Substitutions in a nanobody against the molybdopterin synthase sulfur carrier subunit

Target, the sulfur carrier subunit from Pseudomonadota: MHLKIFFFAELRERMNREFIESEFQGVKNVRELQEKLEEKFEVLRGCFAESKLIKIAINHEYRSLDAELRDGDEVAFFPPVTGG

Starting nanobody: QVQLVESGGGLVQAGDSLRLSCAASGRTFSLYVMGWFRQALGKEREFVAVIIWYVGETYYTDSVKGRFTISRDNAKNTVYLQMNSLKPEDTAVYYCARGELYGNTDVRSLGLYDYWGQGTQVTVSS

Folding the sequences together gives this model.
Amino acid sequence: MHLKIFFFAELRERMNREFIESEFQGVKNVRELQEKLEEKFEVLRGCFAESKLIKIAINHEYRSLDAELRDGDEVAFFPPVTGG
Amino acid sequence: QVQLVESGGGLVQAGDSLRLSCAASGRTFSLYVMGWFRQALGKEREFVAVIIWYVGETYYTDSVKGRFTISRDNAKNTVYLQMNSLKPEDTAVYYCARGELYGNTDVRSLGLYDYWGQGTQVTVSS
């Protein structure tokens, strides 16, 4: 499965890059992707903890941890945002 | 460095429509908010409308909801403000702004925005 993954704010700073493109095997949903990213990149450990309230987008649309991933998906992780 | 150039301001009558544009120079893949603030004579600059670039989510101040629509053209790196049913109270200098998202970010906060345009005057006569 080929994915393009964007990291914003603190995540971008930790990764020292805006995105990665990589192959992932055995990843069914966003939760499993986050586990693989923490395993692969030590700098991301603890960044996806529930208390961090990280927002998830797939192909520019908000999604949940249970959202399924497809080959060629663009996934983004960013901080909570409020309008007031 | 990002530069923001507004256009589309002018003098119109109450009830008219006007469309503002803001073109950003410089390319980026970062997560940004862009939008519009306004400042009437003798008043503080206030939030009007912003859009989270990556996901297209929009936020409006209450006084413009249902009348103003913010949109973006990703290919042109441009944000638009469609202003319908204009009122004399909408008279102000309209500023394009761009900021980067951090932490628990309030997109209505002036301090979020690092880049500002020069402003375009909108005058609505009764």
């Amino acid at each position: 499965m080929h994915l393009k993954i964007f990291f914003f704010a603190e995540l971008r700073e930790r990764m020292n890059r805006e995105f990665i493109e990589s192959e992932f095997q055995g990843v069914k949903n966003v939760r499993e992707l986050q586990e693989k990213l923490e395993e692969k990149f030590e700098v991301l450990r603890g960044c996806f903890a529930e208390s961090k309230l990280i927002k998830i987008a797939i192909n520019h649309e908000y999604r949940s941890l249970d959202a399924e991933l497809r080959d060629g998906d663009e996934v983004a992780f960013f901080p909570p945002v409020t309008g007031g | 460095q990002v530069q923001l150039v507004e256009s589309g301001g002018g003098l119109v009558q109450a009830g008219d429509s006007l469309r503002l544009s803001c073109a950003a120079s410089g390319r980026t893949f970062s997560l940004y908010v862009m939008g519009w603030f306004r400042q009437a004579l003798g008043k503080e600059r206030e939030f009007v409308a912003v859009i989270i670039w990556y996901v297209g989510e929009t936020y409006y101040t209450d006084s413009v909801k249902g009348r103003f629509t913010i949109s973006r053209d990703n290919a042109k790196n441009t944000v638009y403000l469609q202003m319908n049913s204009l009122k004399p109270e909408d008279t102000a200098v309209y500023y394009c702004a761009r900021g980067e998202l951090y932490g628990n970010t309030d997109v209505r906060s002036l301090g979020l925005y690092d880049y500002w345009g020069q402003g375009t005057q909108v005058t609505v006569s009764s």

The site spans target strand residues F6, F8, A57, E74, A76 and F78, a helix bearing E10, R12 and E13, loops around E18 and H60 to Y62, and the tail from P79 to G84. At the start, the binder's CDR1 lies by target F8, R12 and E18, CDR2 covers the strands and Y62, and CDR3 follows the tail and reaches R12. Numbering is sequential along each chain, not by an antibody scheme. All structures and binding effects here are computed rather than measured.

1. With L101->N and G103->A in CDR3, the binder is predicted to outbind the starting design, and this mutant becomes the running best. Position 101 trades hydrophobic contact with target V81 for a hydrogen bond to target R12, while A103 has no stable partner. Binder R27 gains a salt bridge to target E18, although binder E100 loses its bridge to R12 and T105 loses a hydrogen bond to target T82. Neither substitution can be credited alone.

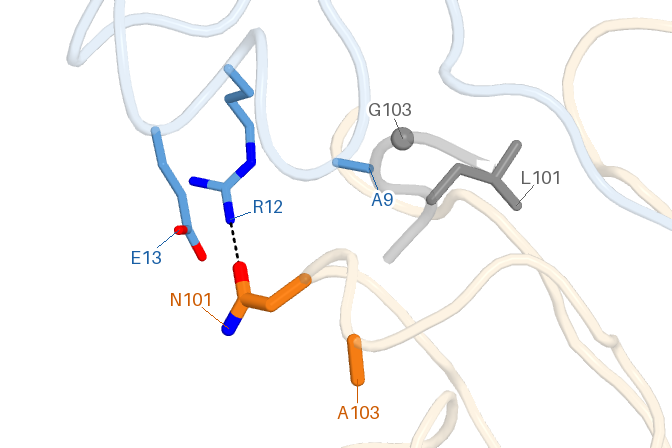
L101->N and G103->A, with the old binder laid onto the new pose, old side chains in gray, new ones in orange and target A9, R12 and E13 in blue. In every panel, a dashed line is a polar contact in that particular model; only those that persist from model to model count as bonds in the text.

2. Bearing E57->P in CDR2 and D106->Y in CDR3, the binder is predicted to bind far less strongly than the running best. Beforehand, E57 rests against target Y62 and hydrogen-bonds to it, and D106 grazes the tail. Proline cannot make that side-chain bond, but the mutant cannot be placed reliably, so the cause is uncertain.

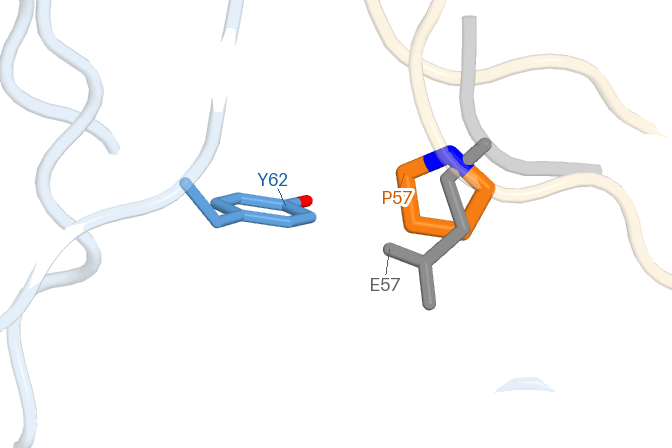
E57->P beside target Y62, with the mutant laid onto the earlier design's pose.

3. Should E100->Y be adopted in CDR3, the target is expected to be held more weakly. Both side chains only brush target R12, so local contacts explain little. The cost may be indirect, since binder R27 and F29 both lose contact with target E18.

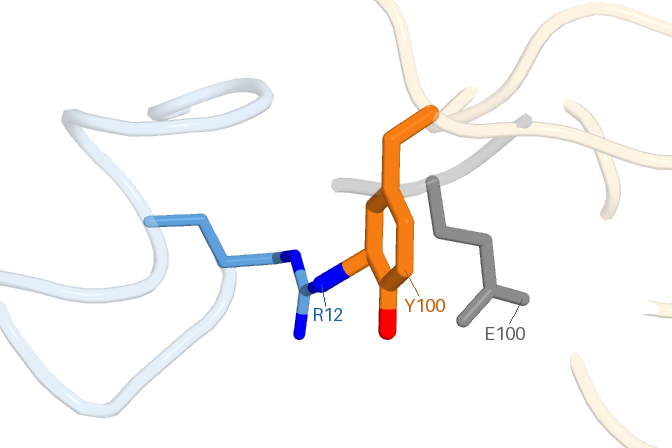
E100->Y beside target R12.

4. The CDR2 mutant Y54->F gives a predicted affinity loss. The ring stays among target F6, A57, H60, A76 and F78, but the hydrogen bond to target E74 and the contact with F8 disappear. The hydroxyl probably matters because it pairs with an acid at the edge of a largely hydrophobic patch.

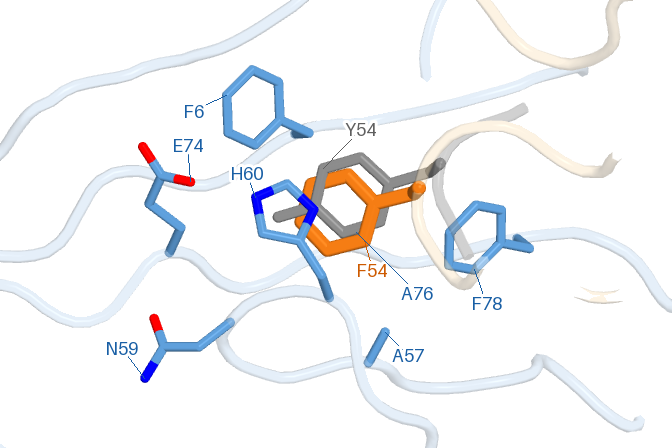
Y54->F among target F6, A57, H60, E74, A76 and F78.

5. In terms of predicted binding, N101->L with T105->G in CDR3 is a step backward. Leucine returns to target V81 and gives up the hydrogen bond to R12, while glycine keeps a backbone bond to target T82 but loses threonine's contact with P80. Binder E100 regains its salt bridge to target R12, apparently without making up the difference.

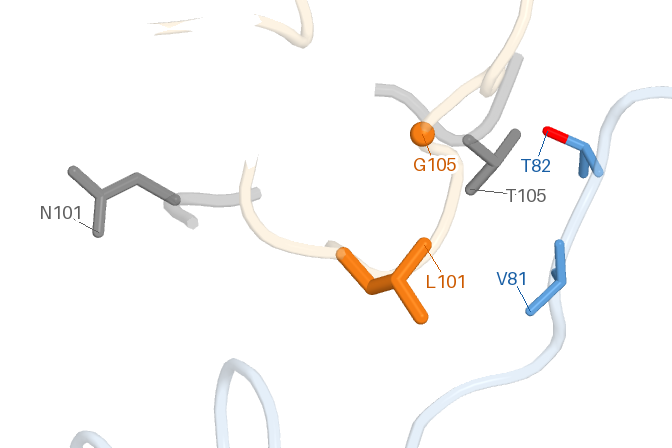
N101->L and T105->G near target V81 and T82, with the old binder laid onto the new pose.

6. With L31->G in CDR1, the modelled binder appears to outbind the running best, and the substitution is kept. Leucine and glycine both only skim target F8, but removing the bulk may let neighbors settle. Binder S30 now lies against F8, E100 bridges to target R12, and N101 bonds to the backbone of target P79. Binder Y54 and V55 come away from target F78.

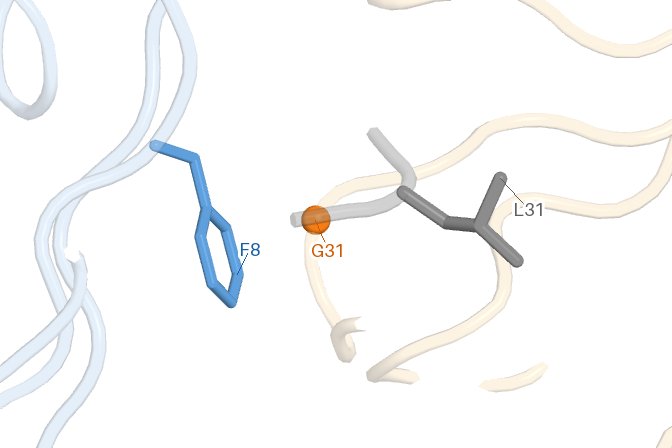
L31->G beside target F8.

7. Bearing E100->T and V107->F in CDR3, the binder is predicted to bind much less strongly. F107 keeps the backbone bond to target T82 and adds packing along V81 to G83. T100, however, loses the salt bridge to target R12, and binder S30, Y59 and N101 each lose a contact. The missing charge is a plausible cause, though it is not isolated.

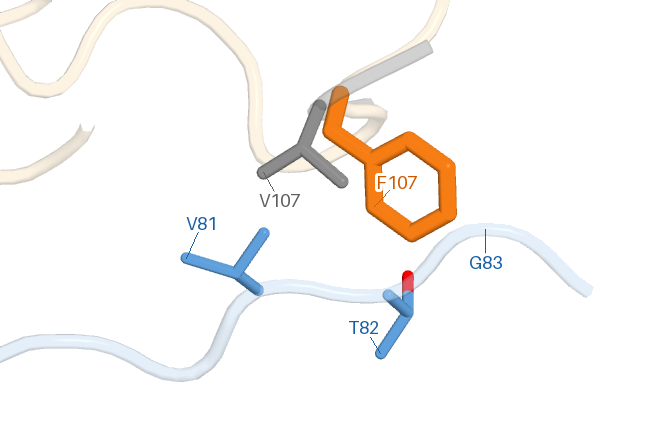
V107->F beside target V81, T82 and G83.

8. Should F29->W in CDR1 and V55->A in CDR2 be adopted, the target is expected to be held far more weakly. In the running best, F29 leans on target E18 and V55 on target Y62. Enlarging one and trimming the other may spoil both fits, but there is no dependable model of the complex to check.

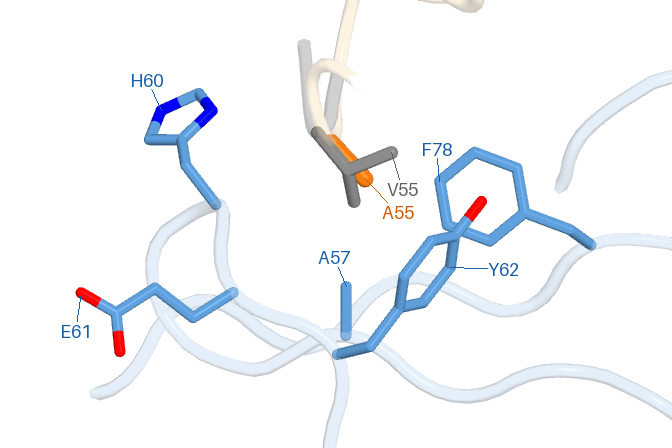
V55->A with target A57, H60, E61, Y62 and F78.

9. The CDR3 mutant V107->I gives roughly equal predicted affinity and is not carried forward. Contact with target V81 replaces a backbone hydrogen bond to target T82, seemingly an even trade.

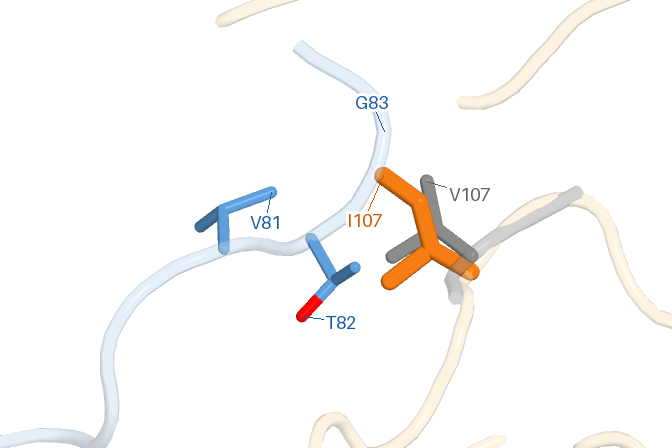
V107->I beside target V81, T82 and G83.

10. In terms of predicted binding, Y59->F in CDR2 with T105->M in CDR3 is an improvement, and both join the running best. F59 sits against target V81 and G83 as tyrosine does, and M105 touches target T82 as lightly as threonine. The contacts do not explain the gain.

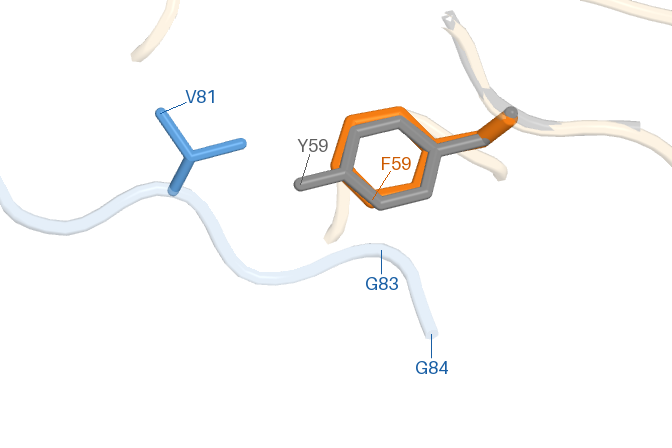
Y59->F beside target V81, G83 and G84.

11. With Y102->F in CDR3, the binder is predicted to fall far short of the running best. Tyrosine lies against target A9, E10 and E13 and hydrogen-bonds to R12 and E13. Phenylalanine loses both bonds and shifts toward target F8 and F78, while binder E100 loses its salt bridge. The hydroxyl likely anchors the ring at the charged helix.

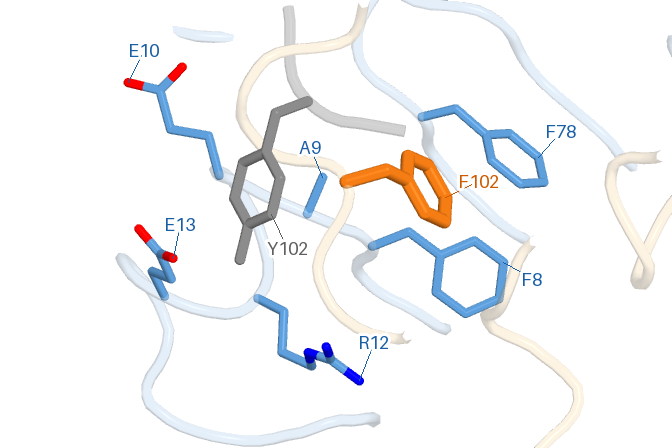
Y102->F among target F8, A9, E10, R12, E13 and F78.

12. Bearing Y54->F, now on the updated running best, the binder is predicted to bind far less strongly. This time the ring keeps all its packing partners, which points more clearly to the lost hydrogen bond with target E74. Binder N101 also loses its bonds to the tail, and new tail contacts from binder M105 do not compensate.

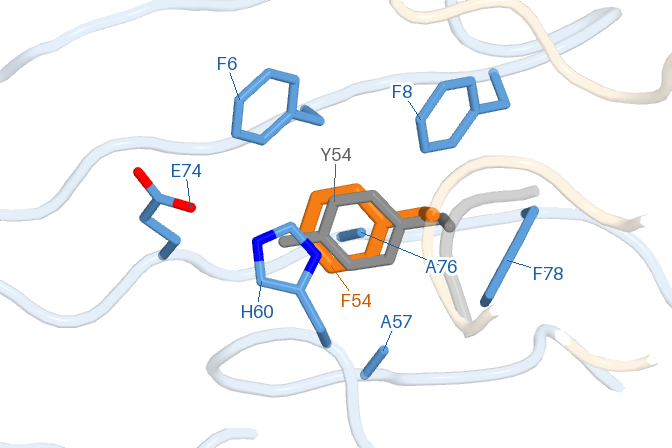
Y54->F among target F6, F8, A57, H60, E74 and A76.

13. Should F29->D be adopted in CDR1, the target is expected to be held much more weakly. A ring resting on target E18 gives way to a negative charge close to that glutamate, so repulsion is a likely cause. Binder S30 also leaves target F8, and binder N101 loses its bonds to the tail.

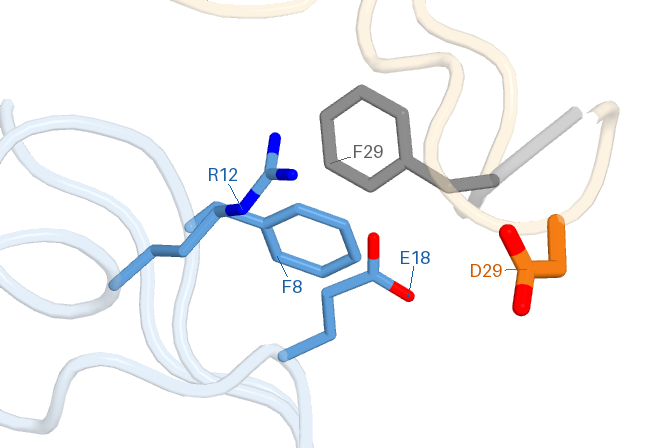
F29->D near target F8, R12 and E18.

14. The CDR2 mutant E57->Q leaves predicted affinity about level, and E57 stays. Glutamine preserves both the packing and the hydrogen bond with target Y62, suggesting that this contact does not need a charge.

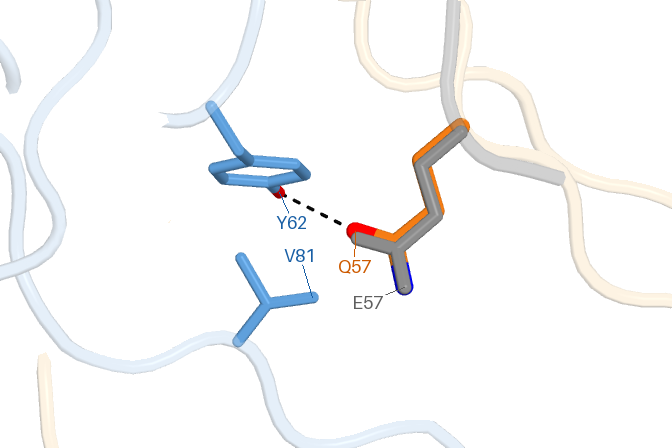
E57->Q near target Y62 and V81.

15. In terms of predicted binding, R108->H in CDR3 is a step back from the running best. Histidine keeps arginine's contact with target G83, bonds to its backbone and reaches G84, and binder M105 also gains tail contacts. Losses elsewhere may outweigh these: binder S30 leaves target F8, E100 loses its bridge to target R12, and N101 its bond to target P79.

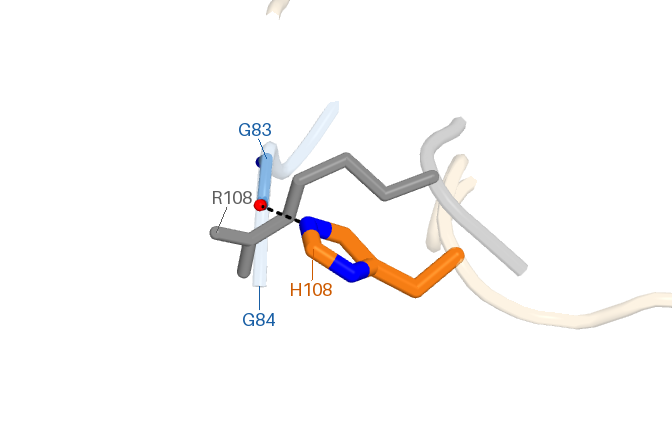
R108->H beside target G83 and G84.

16. With S30->Q in CDR1 and Y54->F in CDR2, the modelled binder underperforms the running best by a wide margin. The longer glutamine only grazes target F6, F8 and H60, whereas serine fits against F8. F54 again lacks the bond to target E74. Since Y54->F alone is very costly, the effect of Q30 is unclear.

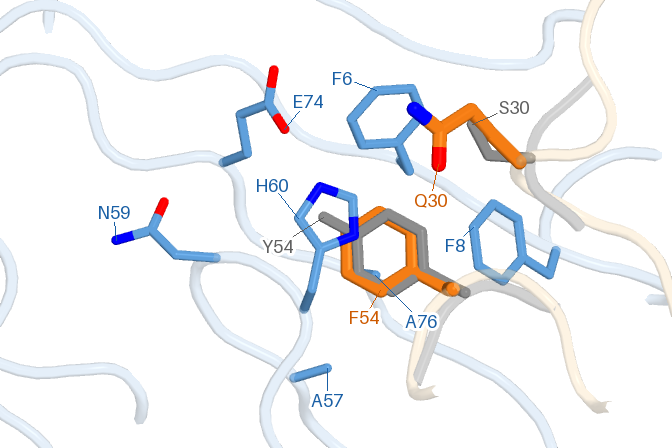
S30->Q and Y54->F among target F6, F8, A57, H60, E74 and A76.

17. Bearing E100->G and D106->E in CDR3, the binder is predicted to bind far less strongly. Glycine removes the salt bridge to target R12 and may loosen the loop, while position 106 exchanges packing against target T82 for a hydrogen bond to it. Binder R27 also loses its bridge to target E18, and N101 its bonds to the tail.

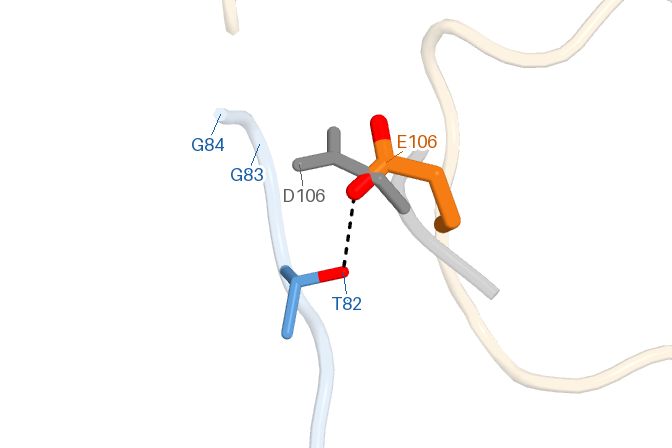
D106->E beside target T82, G83 and G84.

18. Should the reversions F59->Y in CDR2 and N101->L in CDR3 be adopted, the target is expected to be held far more weakly. Y59 keeps target G83 but loses V81. Leucine settles against target F78 and P79, and its hydrocarbon side chain cannot replace asparagine's hydrogen bonds to the backbone of P79 and P80. That loss probably contributes, though the two effects are not separated.

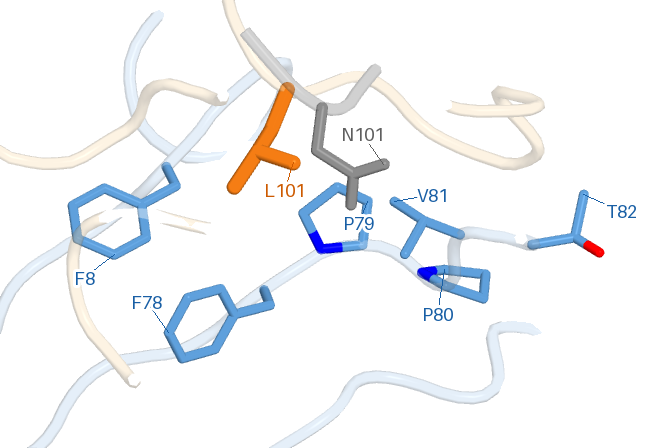
N101->L among target F8, F78, P79, P80, V81 and T82.

The best design overall is mutant 10, which carries L31->G, Y59->F, L101->N, G103->A and T105->M and is predicted to bind far better than the start.

Final sequence: QVQLVESGGGLVQAGDSLRLSCAASGRTFSGYVMGWFRQALGKEREFVAVIIWYVGETFYTDSVKGRFTISRDNAKNTVYLQMNSLKPEDTAVYYCARGENYANMDVRSLGLYDYWGQGTQVTVSS

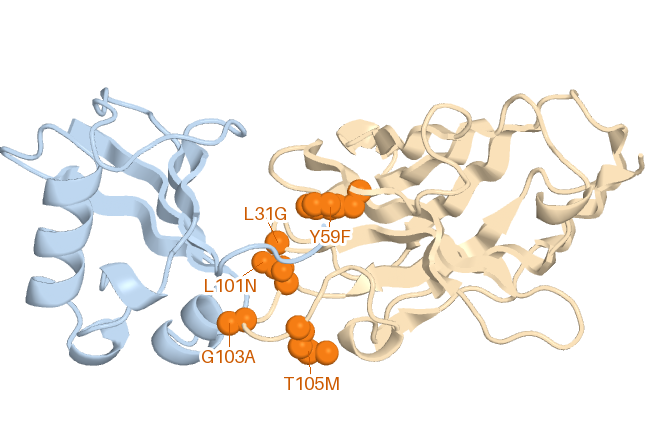
The final complex, with the target in pale blue, the binder in pale orange and side chains that differ from the start as orange spheres.

The predictions favor two binder tyrosines that both pack and hydrogen-bond: Y54 on the target's strands, reaching E74, and Y102 at the target's helix, reaching R12 and E13. They also favor phenylalanine at binder 29 against target E18, with binder R27 supplying the opposite charge, and glycine over leucine at binder 31. Glutamate at binder 100 for target R12 and asparagine at 101 for the tail backbone look preferable too, though mostly from paired substitutions.

Around these, binder V55 and either glutamate or glutamine at 57 meet target Y62. Binder I52, F59, D106, V107 and R108 line the tail, with isoleucine tolerated at 107. The predictions argue against removing the hydroxyl of binder Y54 or Y102, placing an acid beside target E18, or adding contacts on target F78 or the tail at the expense of the polar bonds to R12 and P79.